# Side-chain swaps in a nanobody against a LytR/AlgR response regulator

The target is a response regulator of the LytR/AlgR family.

Target sequence: MTYQQNFTFIKTDKKLIKLNFDDILFVKGLGNYVEIFVKNNKKYVYYKTLKDLIDKLPDEFMRVHNSNIVNLKNVEYIEDNHLIIGEHKITIAKSYKDCLLSSIDKLLL

Starting nanobody, numbered sequentially along the chain: DVQLVESGGGLVQPGGSLRLSCAASGFTFSTYDMGWFRQAPGKEREFIGGIRWDGGTTYYAVSVKGRFTISRDNSKNTLYLQMNSLRPEDTAVYYCAAFRVGDNPYPVDDYYWGQGTLVTVSS

The two are predicted to dock like this:
């Protein structure tokens, strides 16, 4: 029996912060660092690559660019080669498009 | 008391260069990763690059890669940003920040922050 959690804790110098995966909008890669964009204008920086991070995230998180992981739960719409998440417009790179479209096809009404 | 004090900002023409400094005190500088952020009027603060505590690894946002260079001198508790080939879109208040990069994500709101230094790139 496999248990899936919908949250994680982030340990800082002073406290443990609960972070719900549903609150993560997208993750932007910057070499060996990532920026984790969260609801309410919150942001985290993490010394990790997107490749290593994706394995720790739930299945609704998808890599759509060499520099971006998106949370499909927070995508408002997809237009042309872009995903819209709030005020953020995230480009879908050609090499990731087929995998993304295959995953979305399974979710079509 | 922790202090980060940026200096070296000013007015520069497009194509010009500036070097920013960030003097640190009140903490063990050599155990912290350092970063540069910038905020243009009406925009969110943008992470533009950083450097590991030991100076061994640097990283840069695509918008500045190849034009900006980050370095640090742990013996002087000072972080540097060399900005070359400046463009009008580089106009912003530049902030240095100190954060402890361990095995965990670290919230941007909990960083030690400088007061900022203004860089204006204009004819």
């Amino acid at each position: 029996m496999t248990y899936q959690q919908n949250f994680t804790f982030i340990k800082t110098d002073k406290k443990l912060i609960k972070l719900n995966f549903d609150d993560i909008l997208f993750v932007k890669g910057l070499g060996n660092y990532v920026e984790i964009f969260v609801k309410n204008n919150k942001k985290y920086v993490y010394y990790k690559t997107l490749k290593d991070l994706i394995d720790k995230l739930p299945d609704e998180f998808m890599r759509v660019h060499n520099s971006n992981i998106v949370n499909l739960k927070n995508v408002e719409y997809i237009e042309d080669n872009h995903l819209i998440i709030g005020e953020h417009k995230i480009t879908i790179a050609k090499s990731y498009k087929d995998c993304l479209l295959s995953s979305i096809d399974k979710l079509l009404l | 008391d922790v202090q980060l004090v940026e200096s070296g900002g000013g007015l520069v023409q497009p194509g010009g260069s500036l070097r920013l400094s960030c003097a640190a005190s009140g903490f063990t500088f050599s155990t912290y990763d350092m970063g540069w952020f910038r905020q243009a009027p009406g925009k969110e603060r943008e992470f533009i690059g950083g450097i590991r505590w030991d100076g061994g690894t640097t990283y840069y946002a695509v918008s500045v890669k190849g034009r900006f260079t980050i370095s640090r001198d742990n013996s002087k508790n000072t972080l540097y940003l060399q900005m070359n080939s400046l463009r009008p879109e580089d106009t912003a208040v530049y902030y240095c920040a100190a954060f402890r990069v361990g095995d965990n994500p670290y919230p941007v709101d909990d960083y030690y922050w400088g007061q900022g230094t203004l860089v204006t790139v204009s004819s």

The structures and binding effects are predicted rather than measured, and may be mistaken.

## Trial 1: Pro105Gly

Problem: Pro105, in the binder's CDR3 loop, nestles among target Ile10, Ile36, Tyr44 and Tyr46. With Pro105Gly, how would the binder fare relative to the template, meaning the best design so far?

Solution: Likely worse, so the starting design remains the template. The variant cannot be placed reliably on the target. Glycine probably gives up both the ring's hydrophobic packing and its restraint on the loop.

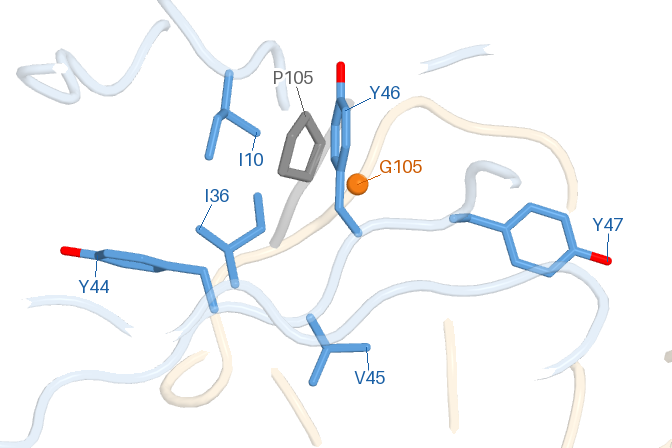
Pro105Gly near target Ile10, Ile36, Tyr44 and Tyr46, with the old side chain gray, the new residue orange and the target's residues blue. Each close-up shows one of several predicted models, with close polar atoms joined by dashes; the description keeps to bonds found in a majority of the models.

## Trial 2: Tyr106Met

Problem: CDR3's Tyr106 rests against target Thr12 and makes a backbone-to-backbone hydrogen bond with target Val45. Would ordering Tyr106Met give you a better binder?

Solution: No, a worse one is predicted, and Tyr106 stays. Methionine's contacts are uncertain. Since it has the same backbone groups, the loss presumably comes from removing the phenolic side chain.

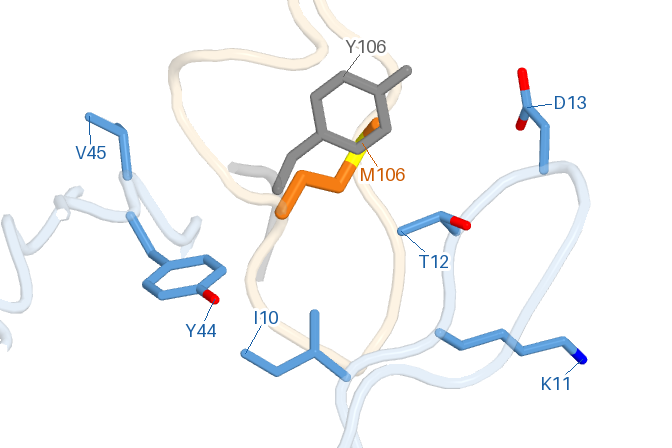
Tyr106Met beside target Thr12, Asp13 and Val45.

## Trial 3: Arg52Ala

Problem: Arg52, in CDR2, lies against target Tyr47. If Arg52Ala were made, would you expect a stronger or weaker binder?

Solution: Weaker, by prediction, so the swap is dropped. No dependable binding geometry emerges, but alanine is probably too short to reach the tyrosine ring.

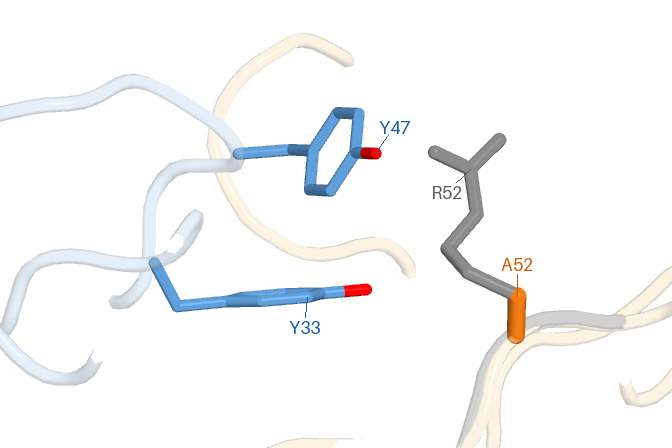
Arg52Ala overlaid on the template's pose, with target Tyr33 and Tyr47.

## Trial 4: Asp33Val

Problem: The binder's Asp33, in CDR1, only grazes the target's Tyr33. A colleague asks you to check: is the Asp33Val version a better binder than the template?

Solution: No, it is predicted to be poorer, and Asp33 is kept. Valine's placement is uncertain, and so faint an original contact explains little. The carboxylate may have a polar role that valine cannot fill.

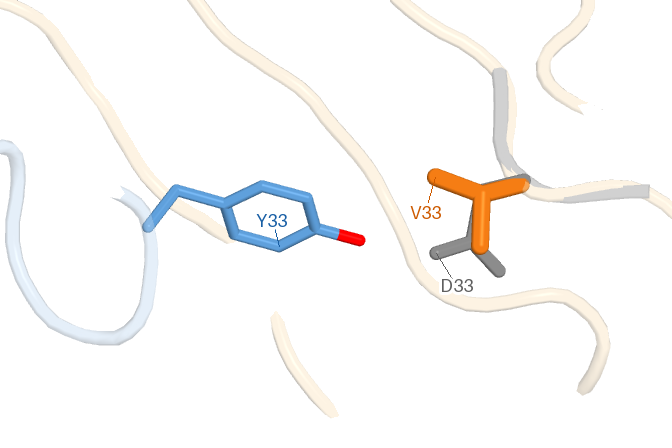
Asp33Val overlaid on the template's pose, with target Tyr33.

## Trial 5: Arg52Met

Problem: This swap replaces the binder's arginine next to target Tyr47 with a long, uncharged side chain. What is your verdict on Arg52Met?

Solution: Predicted to be detrimental, leaving the template unchanged. The modelled complex is too uncertain to interpret. Length alone seems insufficient, perhaps because arginine's flat, positive end interacts favorably with an aromatic ring.

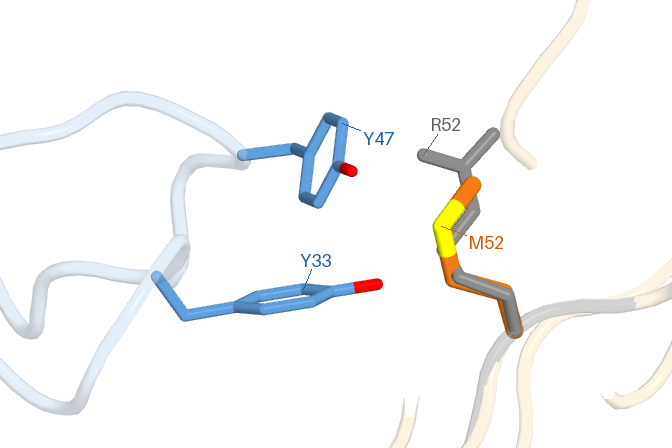
Arg52Met overlaid on the template's pose, with target Tyr33 and Tyr47.

## Trial 6: Arg52Glu

Problem: Arg52Glu reverses the charge of the binder residue lying against target Tyr47. How would this variant fare relative to the template?

Solution: Likely worse, so Arg52 stays. Again there is no trustworthy pose. With small, hydrophobic and acidic replacements all losing ground, the position appears to need arginine's combination of reach and positive charge.

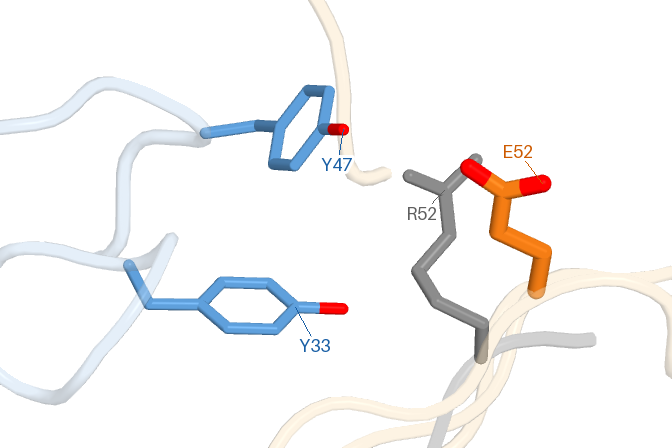
Arg52Glu beside target Tyr33 and Tyr47.

## Trial 7: Asp103Tyr

Problem: Asp103, in CDR3, makes only a glancing contact with target Tyr46. Would ordering Asp103Tyr give you a better binder than you have now?

Solution: Yes, a far better one is predicted, and it becomes the template. Tyr103 lies along target Lys11, Thr12 and Asp13. Its neighbor Asn104 now meets target Tyr46 and Tyr47 and hydrogen-bonds to the latter's backbone, while binder Pro105 loses touch with target Ile36. The ring plausibly covers surface that aspartate left unused, without bringing a negative charge toward target Asp13.

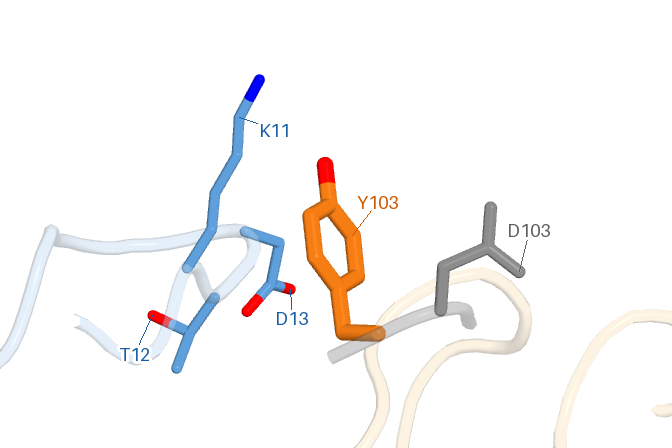
Asp103Tyr with target Lys11, Thr12 and Asp13, the old binder overlaid on the new pose.

## Trial 8: Tyr59Met

Problem: In the new template, CDR2's Tyr59 leans on target Leu30 and Tyr33. Would Tyr59Met make the binder stronger or weaker?

Solution: Neither; predicted binding is comparable, and the template keeps Tyr59. Methionine touches the same two residues, suggesting that a flexible nonpolar chain can stand in for the ring.

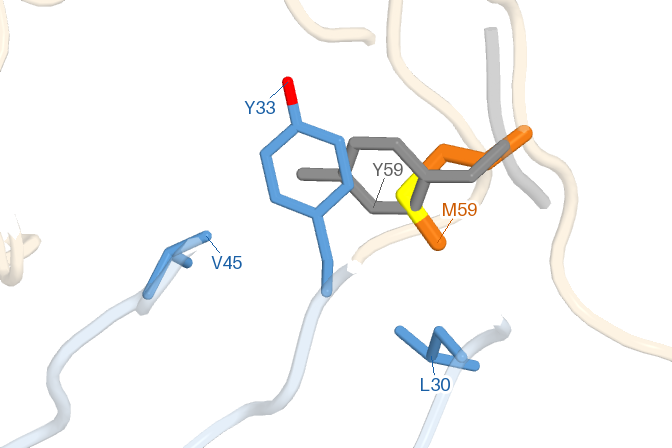
Tyr59Met beside target Leu30, Tyr33 and Val45.

## Trial 9: Tyr103Trp

Problem: The binder's Tyr103 covers target Lys11, Thr12 and Asp13. Your supervisor wants to know: is the Tyr103Trp version a better binder than the template?

Solution: No, it is predicted to be far poorer, so Tyr103 stays. Tryptophan's contacts cannot be assigned with confidence. Its larger double ring may not fit, or the tyrosine hydroxyl may matter.

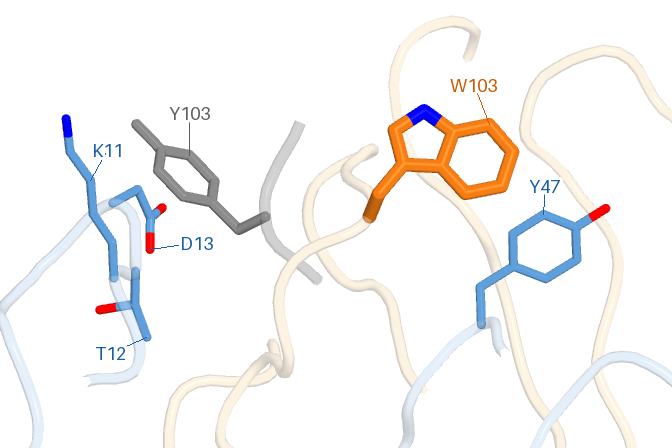
Tyr103Trp overlaid on the template's pose, with target Lys11, Thr12, Asp13 and Tyr47.

## Trial 10: Tyr111Met

Problem: Tyr111, in CDR3, sits against target Val45. What is your verdict on Tyr111Met?

Solution: Predicted to be beneficial, so Met111 joins Tyr103 in the template. The contact with target Val45 survives. Elsewhere, binder Pro105 regains target Ile36, and binder Asn104 stops packing against target Tyr47. Methionine may mold around the small, branched valine more easily than a rigid ring, letting the loop settle differently.

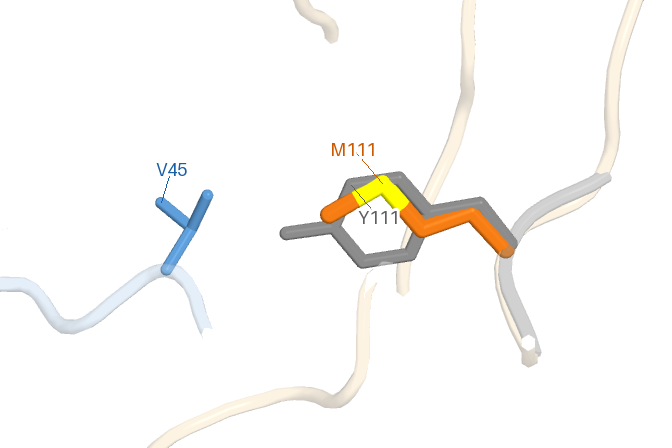
Tyr111Met beside target Val45.

## Trial 11: Pro105Asp

Problem: The binder's Pro105 is again surrounded by target Ile10, Ile36, Tyr44 and Tyr46. Were the binder to carry Pro105Asp, how would it compare with the template?

Solution: Likely far worse, and proline is retained. No reliable pose is available, but burying a carboxylate among these largely nonpolar side chains should be costly, as should freeing the backbone.

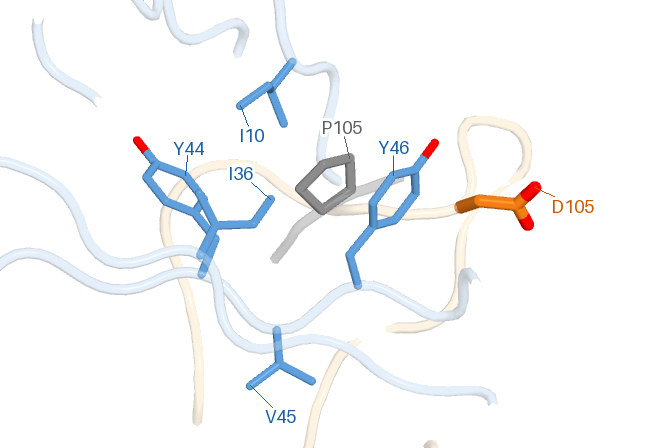
Pro105Asp overlaid on the template's pose, with target Ile10, Ile36, Tyr44 and Tyr46.

## Trial 12: Tyr59Ile

Problem: In the current template, binder Tyr59 touches target Asn32 and Tyr33. Would ordering Tyr59Ile get you a better binder?

Solution: No, an equivalent one is expected, so the template stands. Isoleucine keeps target Tyr33 and trades Asn32 for Tyr47. Binder Tyr103 and Asn104 pick up packing with target Lys11 and Tyr47 respectively, while binder Pro105 loses target Ile36. These shifts seem to balance out.

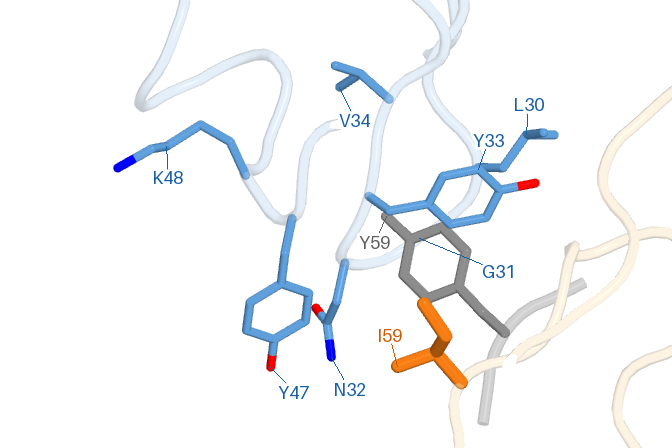
Tyr59Ile near target Leu30, Asn32, Tyr33 and Tyr47.

## Trial 13: Pro105Leu

Problem: Pro105Leu puts a larger hydrophobic residue where the binder's proline meets target Ile10, Ile36, Tyr44 and Tyr46. Would you call the result stronger or weaker?

Solution: Far weaker, by prediction, so Pro105 stays. Leucine reaches all four target residues, and binder Tyr103 even gains target Lys11, so the contacts do not explain the drop. Together with glycine and aspartate, this suggests that proline's compact shape and restricted backbone matter beyond hydrophobicity.

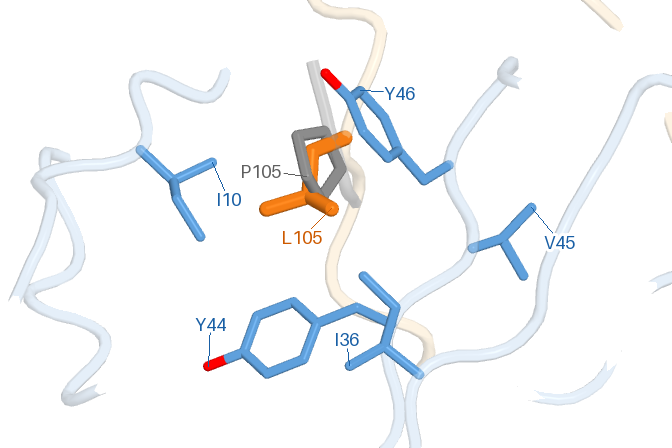
Pro105Leu among target Ile10, Ile36, Tyr44 and Tyr46.

## Trial 14: Tyr59Met

Problem: Binder Tyr59 contacts target Asn32 and Tyr33, and the template now carries Met111, which it lacked in trial 8. You are asked for a second opinion: is the Tyr59Met version a better binder than this template?

Solution: Yes, it is predicted to be better, and it becomes the template. Methionine keeps both contacts. Binder Tyr103 gains target Lys11, binder Asn104 packs against target Tyr47, and binder Pro105 loses target Ile36.

Isoleucine produces those same shifts without benefit, so they cannot alone explain the gain. The value of Met59 apparently depends on Met111, perhaps through a small change in how the nanobody sits. A neutral swap can be worth retesting once the template changes.

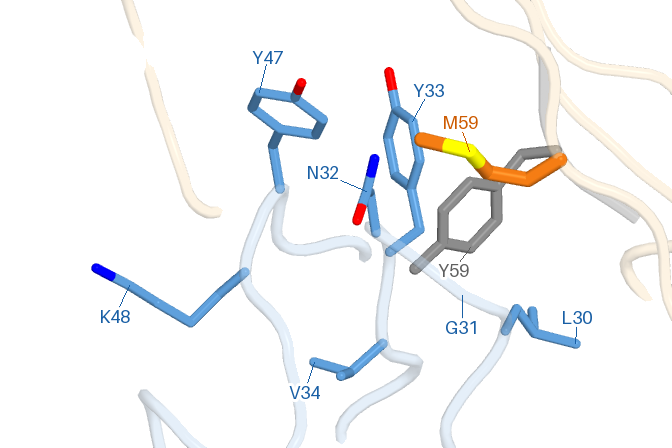
Tyr59Met near target Leu30, Gly31, Asn32 and Tyr33.

## Trial 15: Val108Glu

Problem: CDR3's Val108 presses against target Lys43 and Tyr44, and its backbone hydrogen-bonds to that lysine's backbone. What is your verdict on Val108Glu?

Solution: Predicted to be strongly detrimental, so Val108 is kept. The variant's position on the target is unresolved. A nearby lysine might seem to invite a salt bridge, but valine's nonpolar surface and preference for an extended backbone probably suit this target strand better.

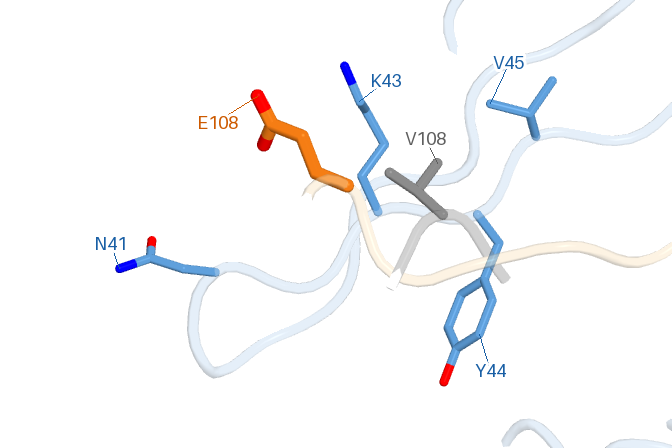
Val108Glu beside target Asn41, Lys43, Tyr44 and Val45.

## Trial 16: Thr57Ser

Problem: Thr57, in CDR2, just brushes target Asn32 and Tyr47. How would a binder carrying Thr57Ser fare relative to the template?

Solution: Likely on par, and the swap is not carried forward. Serine retains only a faint contact with target Tyr47. The missing methyl group presumably contributes little at the edge of the interface.

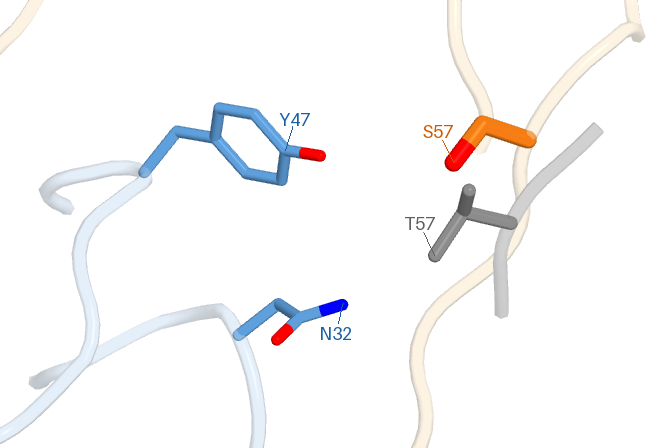
Thr57Ser beside target Asn32 and Tyr47.

## Trial 17: Asn104Gly

Problem: CDR3's Asn104 lies against target Tyr46 and Tyr47 and hydrogen-bonds to the latter's backbone. Would ordering Asn104Gly give you a better binder?

Solution: Yes, a better one is predicted, and it becomes the template. Glycine loses the hydrogen bond and only skims target Lys11, Val45 and Tyr46, but binder Pro105 recovers target Ile36. Glycine's small size and backbone freedom may ease the turn between binder Tyr103 and Pro105, outweighing the lost contacts.

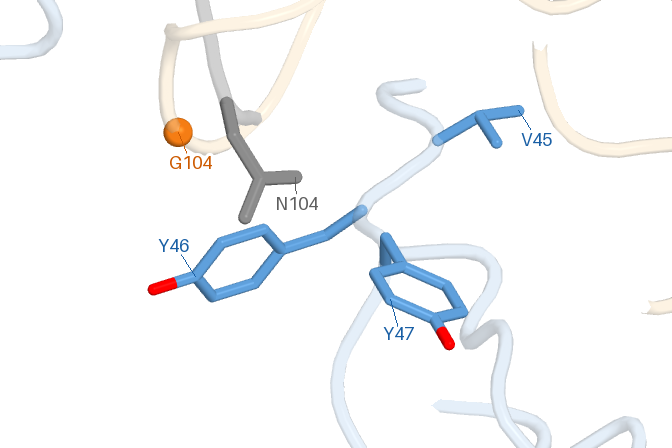
Asn104Gly beside target Val45, Tyr46 and Tyr47.

## Tyr59Met+Asp103Tyr+Asn104Gly+Tyr111Met

This combination ranks highest in the series. It is predicted to bind far better than the starting nanobody, and its interface is modelled with confidence.

Final sequence: DVQLVESGGGLVQPGGSLRLSCAASGFTFSTYDMGWFRQAPGKEREFIGGIRWDGGTTMYAVSVKGRFTISRDNSKNTLYLQMNSLRPEDTAVYYCAAFRVGYGPYPVDDMYWGQGTLVTVSS

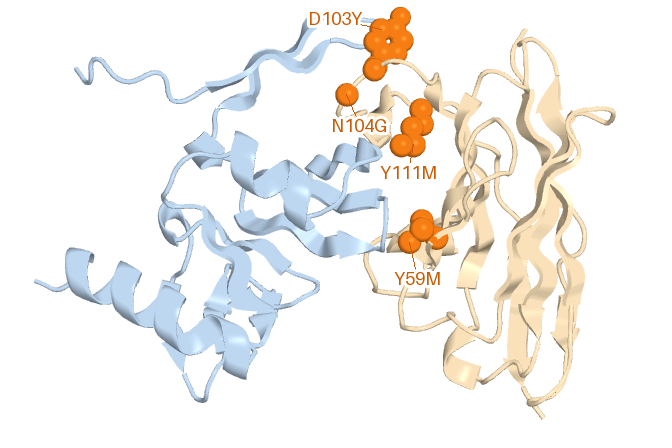
The whole final complex, with the target pale blue, the binder pale orange and the side chains that differ from the start as orange spheres.

## What this target wants from a binder

The predictions favor an interface carried mainly by CDR3. Binder Tyr106 and Val108 pair their backbones with target Val45 and Lys43, while binder Pro105 fills the patch formed by target Ile10, Ile36, Tyr44 and Tyr46. Around this core, the preferred binder residues are tyrosine at 103 to cover target Lys11 through Asp13, glycine at 104, and a pliable methionine at 111 against target Val45.

Outside CDR3, the predictions favor three binder residues gathered around target Tyr33. In the final model, Asp33 hydrogen-bonds to it, Arg52 lies against both it and target Tyr47, and Met59 spans target Leu30 through Tyr33. Binder position 59 also tolerates tyrosine or isoleucine, with methionine ahead only once Met111 is present, and position 57 accepts threonine or serine.

The largest predicted penalties in the binder come from aspartate or leucine at 105, tryptophan at 103 and glutamate at 108. The predictions also argue against glycine at 105, methionine at 106, valine at 33, and alanine, methionine or glutamate at 52.